# Editing a minibinder against a polymerase beta nucleotidyltransferase domain

The target was a bacterial polymerase beta nucleotidyltransferase domain-containing protein.

Target sequence: MFGLSEKNIESIREVFSHYNEVDSVIIYGSRAKGNYQNGSDIDLTLLGDNIKLNSCVYNIMEDLDNLDLPYSFDISIFNHIENRDLIEHIKRVGKLFYERSE

Starting minibinder: MIEEAFEILEELEELVKKIEGRDVSNFRDKEAFKSYKLIRRKLSQLKLLINMILGSNPEIYEFLSSKYDEIKPYFEDKFSGFEEEFARYYEQ

Here is the predicted structure of the unmutated complex.
Amino acid sequence: MFGLSEKNIESIREVFSHYNEVDSVIIYGSRAKGNYQNGSDIDLTLLGDNIKLNSCVYNIMEDLDNLDLPYSFDISIFNHIENRDLIEHIKRVGKLFYERSE
Amino acid sequence: MIEEAFEILEELEELVKKIEGRDVSNFRDKEAFKSYKLIRRKLSQLKLLINMILGSNPEIYEFLSSKYDEIKPYFEDKFSGFEEEFARYYEQ
């Protein structure tokens, strides 16, 4: 799924599960479209009302780094994106990657 | 936010200078692995901030994007051997 093993998907979702500010995560880009190549980034955008850079996003980046996976992550906060072309791309091709339980 | 993006860019440029001329192809080299993860994370942080910059200063947006587009391919090329070996190890 998305060119990732089930084990990798579960490990990445587990990182997000530690941050209650994150309501859901959308995957976009080539892995969402299915035209990815070897070395393609994992493009993710976070949905939530009160996601902070220092207390949430940078910690998520560090936690993903510590999984020691051979994949680069491109992380954004959807509500803070100012690039209209990026917003429209995410709306067009984005797929649910993670949703917070409860 | 613009200030933070320039700080991260400066850190990236310093990190890139430290690895120029060094052999970073061995993922089992702790310093190479540390540099790989740190540069990868700083690139992700810079990209995040670029996407948050308002269009009110398109010269700054274009400058930072241009720097990102220069550094990202250099990083990928420099660590290509590292990534190949790491991927093989990971697939075992």
């Amino acid at each position: 799924m998305f060119g990732l093993s089930e084990k990798n998907i579960e490990s990445i979702r587990e990182v997000f599960s530690h941050y209650n500010e994150v309501d859901s995560v959308i995957i976009y880009g080539s892995r969402a479209k299915g035209n990815y190549q070897n070395g393609s980034d994992i493009d993710l955008t976070l949905l939530g009302d009160n996601i902070k850079l220092n207390s949430c996003v940078y910690n998520i980046m560090e936690d993903l780094d510590n999984l020691d996976l051979p994949y680069s992550f491109d992380i954004s906060i959807f509500n803070h994106i100012e690039n209209r072309d990026l917003i429209e791309h995410i709306k067009r091709v984005g797929k649910l990657f993670y949703e917070r339980s409860e | 936010m613009i200030e933070e993006a320039f700080e991260i860019l400066e850190e990236l440029e310093e990190l890139v200078k430290k690895i120029e001329g060094r052999d970073v192809s061995n993922f089992r080299d702790k310093e190479a692995f540390k540099s790989y993860k740190l540069i990868r994370r700083k690139l992700s942080q810079l990209k995040l901030l670029i996407n948050m910059i308002l269009g009110s200063n398109p010269e700054i947006y274009e400058f930072l994007s241009s720097k990102y587009d220069e550094i990202k391919p250099y990083f990928e090329d420099k660590f290509s051997g590292f990534e190949e070996e790491f991927a093989r190890y990971y697939e075992q």

All structures here were predicted by computer, and all outcomes were calculated from their interfaces rather than measured.

1. Changing arginine 40 to tyrosine, in the binder's second helix, was predicted to destabilize the complex. The arginine had formed a salt bridge with target Asp65 and hydrogen bonds to the target backbone at Leu69 and Tyr71. Tyrosine kept only the packing against target Ser72, so losing that polar network was the likely cost. The starting sequence remained the working design.

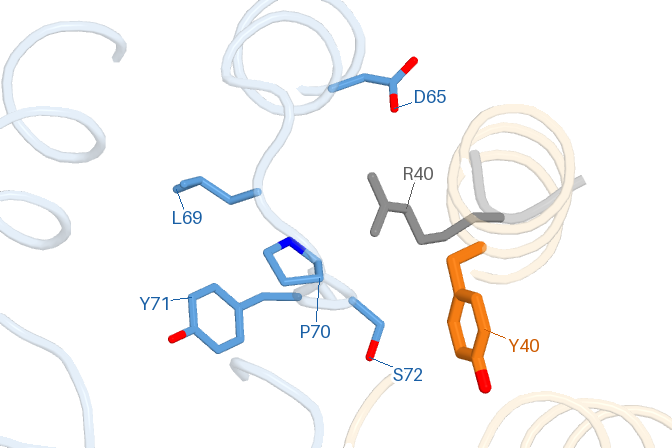
Arginine 40 (gray) to tyrosine (orange), with target Asp65, Leu69, Tyr71 and Ser72 in blue. These views use one predicted model apiece and draw its polar contacts as dashes; only those that persist from model to model count as bonds in the text.

2. According to the model, arginine 41 to leucine in helix 2, with phenylalanine 86 to tyrosine in helix 3, likely had little effect on binding. Leu41 stayed against target Met61 but gave up the salt bridge to Asp65. Tyr86 traded contact with target Leu69 for a hydrogen bond to the Asp68 backbone. Gains and losses may have cancelled, and the pair was set aside.

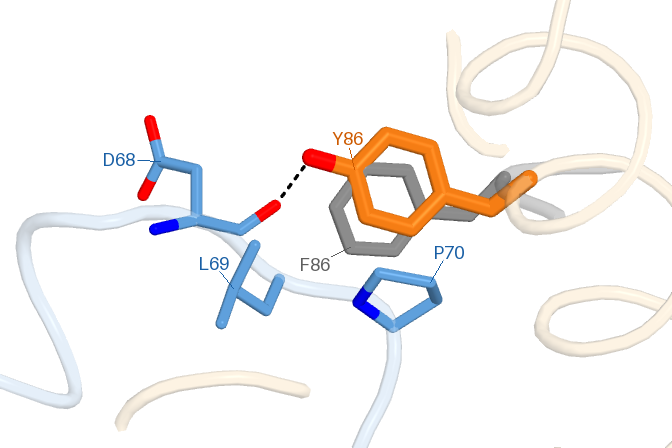
Phenylalanine 86 to tyrosine, beside target Asp68, Leu69 and Pro70.

3. Phenylalanine 86 to tyrosine, now with alanine 87 to leucine, was computed to be about level with the working design. Where the alanine had only grazed target Pro70, leucine lay against Asn38, Pro70 and Tyr71. Tyr86 again bonded to the backbone of target Asp68, but packed less widely than phenylalanine, perhaps offsetting the leucine's reach. The working design stayed as it was.

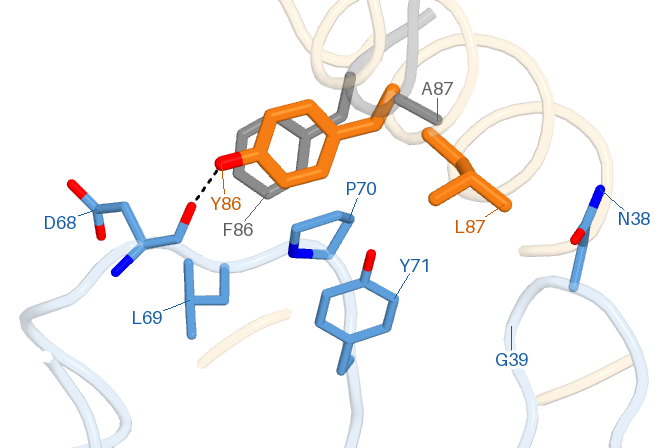
Phenylalanine 86 to tyrosine and alanine 87 to leucine, with target Asn38, Asp68, Pro70 and Tyr71.

4. The design combining lysine 37 to arginine with tyrosine 90 to methionine behaved in the model as a roughly equivalent binder. In helix 2, Arg37 preserved the positive charge and the salt bridge to target Asp68, adding a hydrogen bond to Asn66. In helix 3, Met90 lost the tyrosine's hydrogen bond to target Asn8 and only brushed Leu69 and Pro70. One edit may have paid for the other; neither was kept.

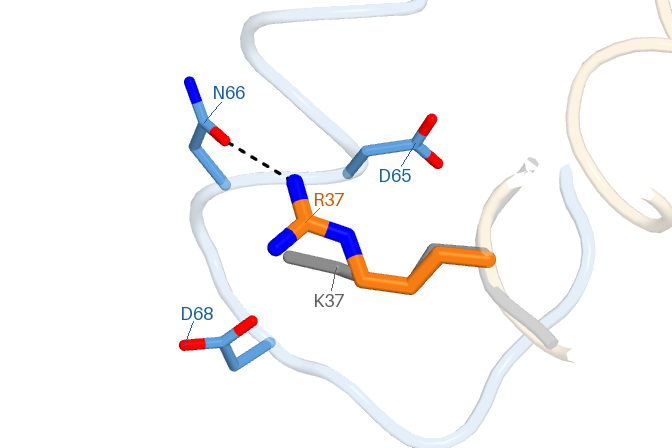
Lysine 37 to arginine, with target Asp65, Asn66 and Asp68.

5. Serine 44 to alanine, in helix 2, was expected to leave the binder about as able to bind as before. Removing the hydroxyl removed a hydrogen bond to the backbone of target Phe73, leaving faint contact with that residue and Met61. The bond apparently contributed little, as can happen when water is an equally good partner. Serine stayed.

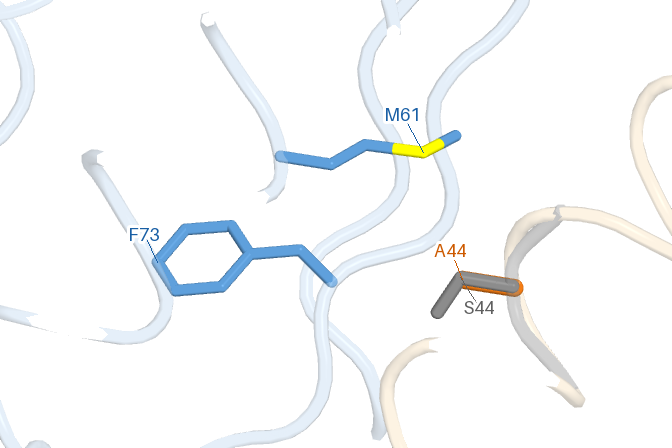
Serine 44 to alanine, near target Met61 and Phe73.

6. With phenylalanine 86 changed to tryptophan, the binder was predicted to grip the target more tightly. Both rings rested on the same target loop residues, Asp68, Leu69 and Pro70, so no new partner explained the gain. The broader indole plausibly covered that loop more fully. Trp86 entered the working design.

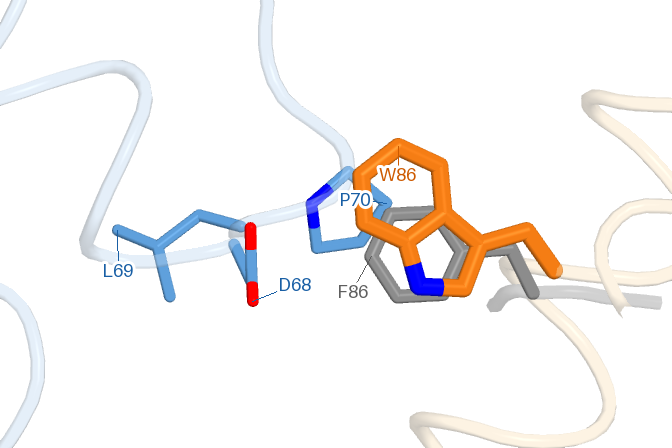
Phenylalanine 86 to tryptophan, with target Asp68, Leu69 and Pro70.

7. Isoleucine 53 to arginine, in the binder loop after helix 2, left the computed stability of the complex essentially unchanged. The isoleucine had no consistent partner, whereas arginine lay against target Glu82 and formed a salt bridge with it. Binder Gly55, however, lost its backbone hydrogen bond to the same glutamate, suggesting an even trade. The edit was dropped.

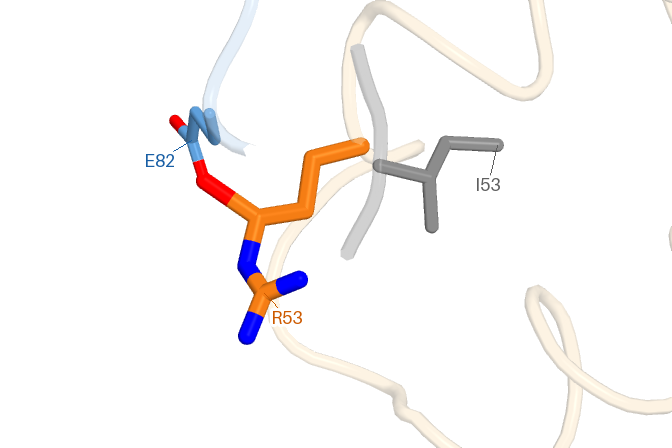
Isoleucine 53 to arginine, beside target Glu82.

8. The model indicated that tyrosine 90 to histidine likely diminished binding. The smaller ring still met target Leu69 and Pro70 but made no hydrogen bond to Asn8. Elsewhere, binder Phe33 came away from target Asp68, and binder Arg41 lost its salt bridge to target Asp65. Design 4 had shed the Asn8 bond without a net penalty, so these wider changes may have mattered too. Tyr90 was retained.

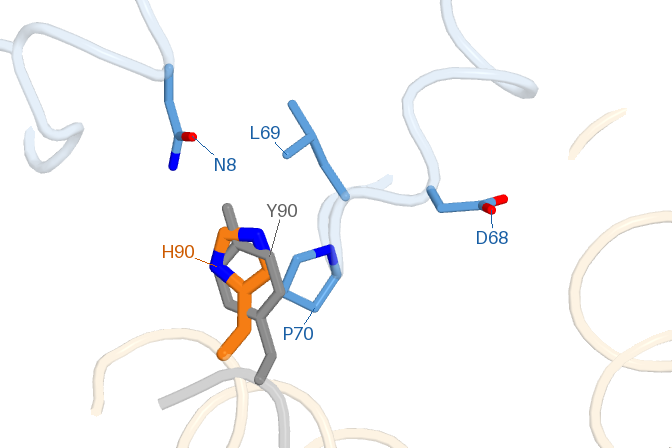
Tyrosine 90 to histidine, with target Asn8, Leu69 and Pro70.

9. The calculation placed phenylalanine 33 to tyrosine, in helix 2, on a par with the working design. Packing against target Asp68 gave way to a hydrogen bond with it, and binder Lys37 picked up a hydrogen bond to the backbone of target Asp65. The new polar contacts seemed worth about as much as the old packing, and the edit was not adopted.

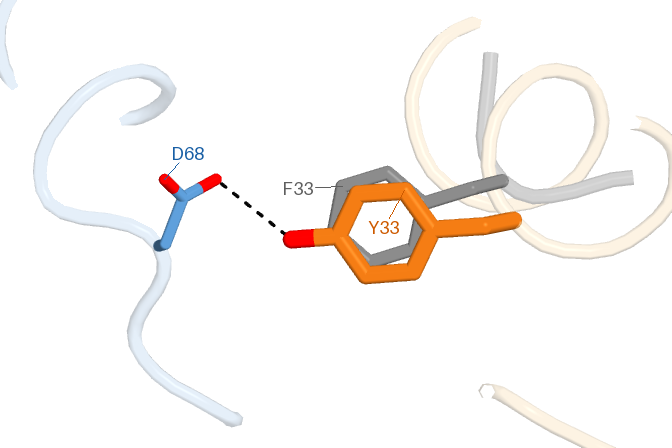
Phenylalanine 33 to tyrosine, beside target Asp68.

10. Arginine 40 to leucine with asparagine 51 to valine, both in helix 2, gave a severely compromised binder in the prediction. Arg40 had engaged target Asp65, Ser72 and the Tyr71 backbone, while Asn51 had only skimmed target His80 and Glu82. The edited binder could not be placed reliably, so its contacts could not be read. Design 1 made the missing arginine the main suspect, though the valine may have contributed. Both edits were discarded.

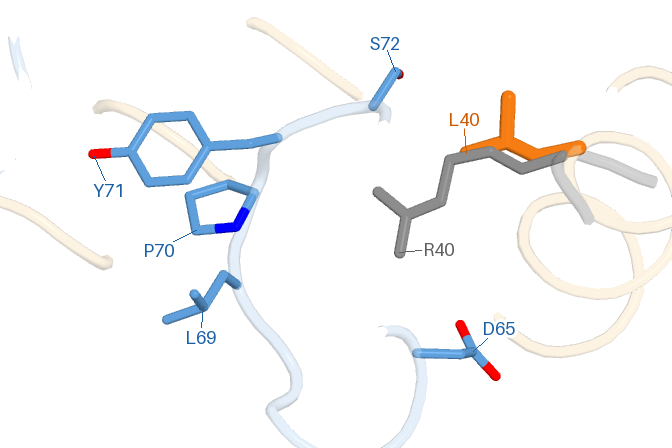
Arginine 40 to leucine, with target Asp65, Tyr71 and Ser72.

11. Glutamate 4 to valine, in helix 1, with arginine 40 to phenylalanine was expected to leave the binder far less able to bind. Glu4 had packed against target Tyr58 and hydrogen-bonded to it; valine scarcely reached it. Phe40 found no lasting contact in place of the arginine's network. This again suggested that the site needed a charged hydrogen-bond donor, although the two losses could not be separated. Neither edit went forward.

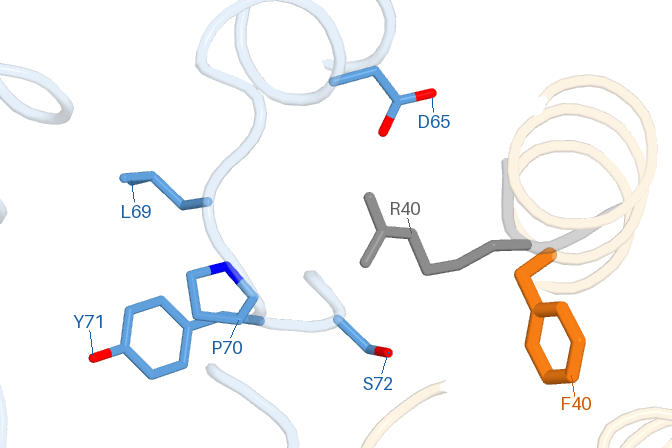
Arginine 40 to phenylalanine, with target Asp65, Tyr71 and Ser72.

12. Once arginine 41 was changed to leucine and leucine 54 to alanine, the modelled binder held the target more tightly. Leu41 again let go of target Asp65 and stayed on Met61, a suitable hydrophobic partner. In the binder loop, Ala54 met both Glu82 and Asn83 of the target, where leucine had met only Asn83. Since Leu41 had been part of a neutral pair in design 2, the alanine or the combination may have been responsible. Both joined the working design.

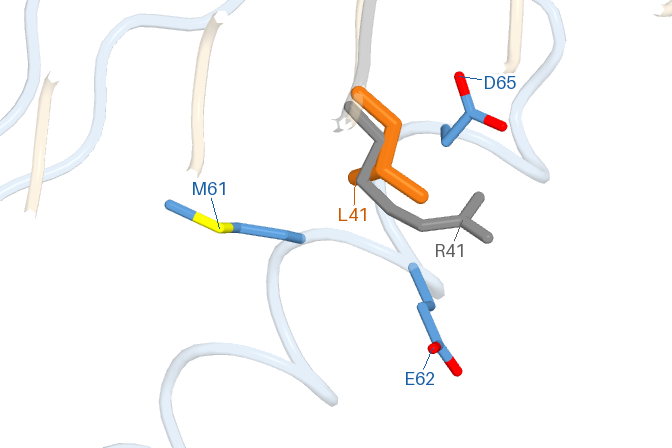
Arginine 41 to leucine, with target Met61, Glu62 and Asp65.

13. Together, glutamine 45 to lysine, aspartate 77 to arginine and alanine 87 to leucine stabilized the predicted complex. In helix 2, Lys45 kept the packing against target Tyr58 and added a salt bridge to Glu62. In helix 3, Leu87 again spread over target Asn38, Pro70 and Tyr71. Binder position 77 made no regular contact before or after, though a positive charge might suit this acidic target surface from a distance. No single edit could be credited, and all three were carried forward.

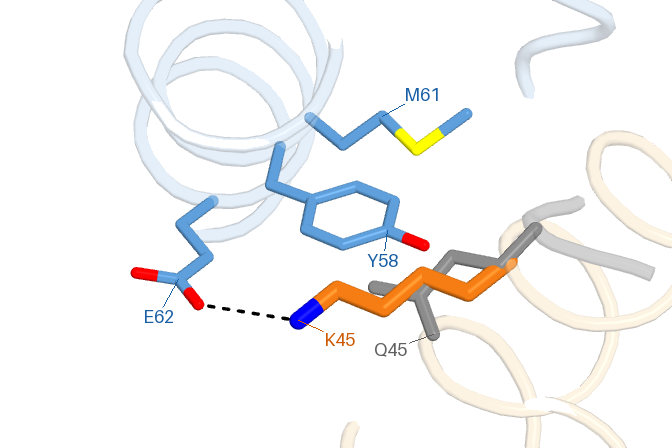
Glutamine 45 to lysine, with target Tyr58, Met61 and Glu62.

14. By the model's account, leucine 48 to phenylalanine with tyrosine 90 to histidine likely weakened binding. In helix 2, Leu48 had sat on target Leu53, Val57 and Met61; phenylalanine also reached Tyr58, Ser76 and Ile77. Binder Met52 lost touch with target Leu53, however, possibly through crowding. His90 kept the hydrogen bond to target Asn8 this time but packed only against Pro70. Histidine had already been unfavorable alone, so the phenylalanine was not necessarily at fault. Both were left out.

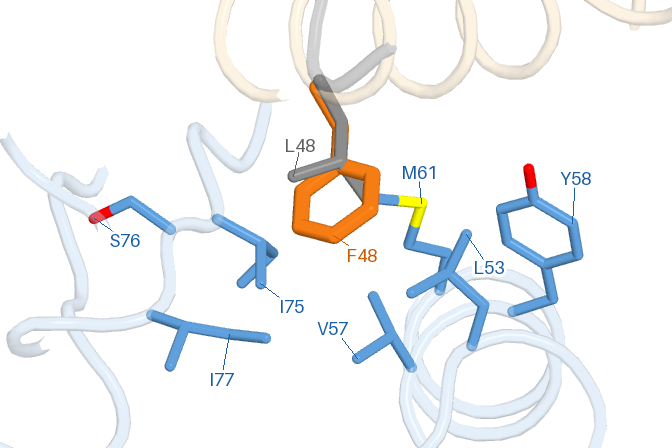
Leucine 48 to phenylalanine, among target Leu53, Val57, Tyr58, Met61, Ser76 and Ile77.

15. Lysine 47 to leucine with glutamate 83 to lysine was computed to rank above the working design. In helix 2, Leu47 replaced a salt bridge to target Asp74 with simple packing. In helix 3, where the glutamate had lacked a stable partner, Lys83 lay against target Gly39 and donated a hydrogen bond to its backbone. Binder Asn51 and Ser56 also gained hydrogen bonds to target Asn83 and Glu82, respectively. These additions presumably outweighed the lost salt bridge and a lost bond from binder Glu91 to target Tyr71. Both edits were kept.

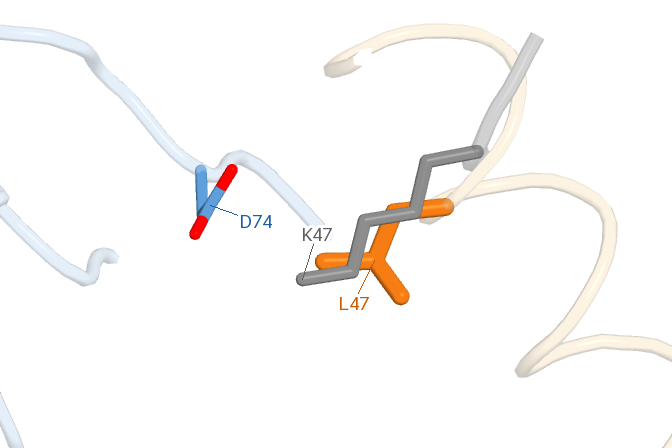
Lysine 47 to leucine, beside target Asp74.

16. The design changing lysine 37 to leucine behaved as a poorer binder in the model. The lysine had formed salt bridges with both Asp65 and Asp68 of the target, and leucine made only glancing contact with either. Given that arginine had been tolerated in design 4, positive charge was probably what this position needed. Lys37 stayed.

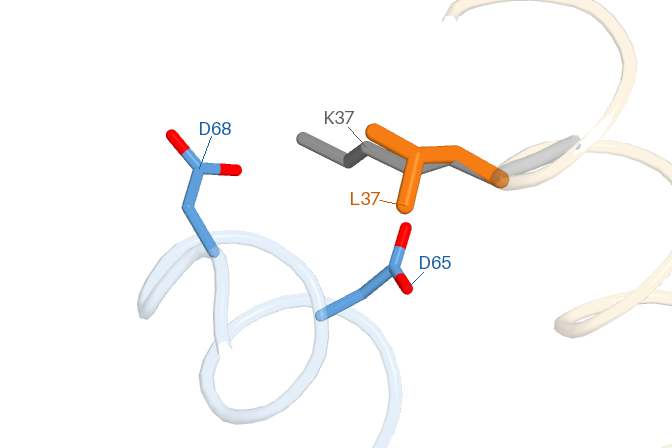
Lysine 37 to leucine, with target Asp65 and Asp68.

The best overall was design 15, which had a confidently modelled interface and was predicted to be far better than the start. It carried the new residues Leu41, Lys45, Leu47, Ala54, Arg77, Lys83, Trp86 and Leu87.

Final sequence: MIEEAFEILEELEELVKKIEGRDVSNFRDKEAFKSYKLIRLKLSKLLLLINMIAGSNPEIYEFLSSKYDEIKPYFERKFSGFKEEWLRYYEQ

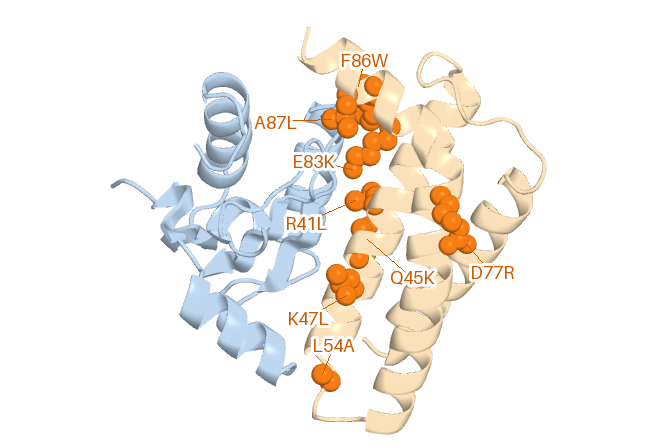
The final complex, with the target pale blue, the binder pale orange and side chains that differ from the start as orange spheres.

Against this target, the predictions favored positive charge on helix 2 facing target Asp65 and Asp68. Binder Lys37 bridged both, while Arg40 tied Asp65 to the backbone of the adjoining target loop. Further along the helix they favored aliphatic packing, with binder Leu41, Leu48 and the stem of Lys45 around target Met61, and binder Leu47 against target Asp74. Binder Glu4 held target Tyr58, and Asn51 and the following binder loop, with its small Ala54, met target Glu82 and Asn83.

On helix 3, the predictions favored large side chains over the target loop around Pro70: tryptophan at 86, leucine at 87 and tyrosine at 90, with binder Lys83 reaching the backbone of target Gly39. Only Trp86 improved the design as a lone edit; the other gains came in groups. The changes to avoid were uncharged hydrophobic or aromatic replacements for Arg40, leucine at 37 and histidine at 90. An extra hydrogen bond or salt bridge, as at binder positions 33 and 53, brought no predicted benefit when it displaced an existing contact.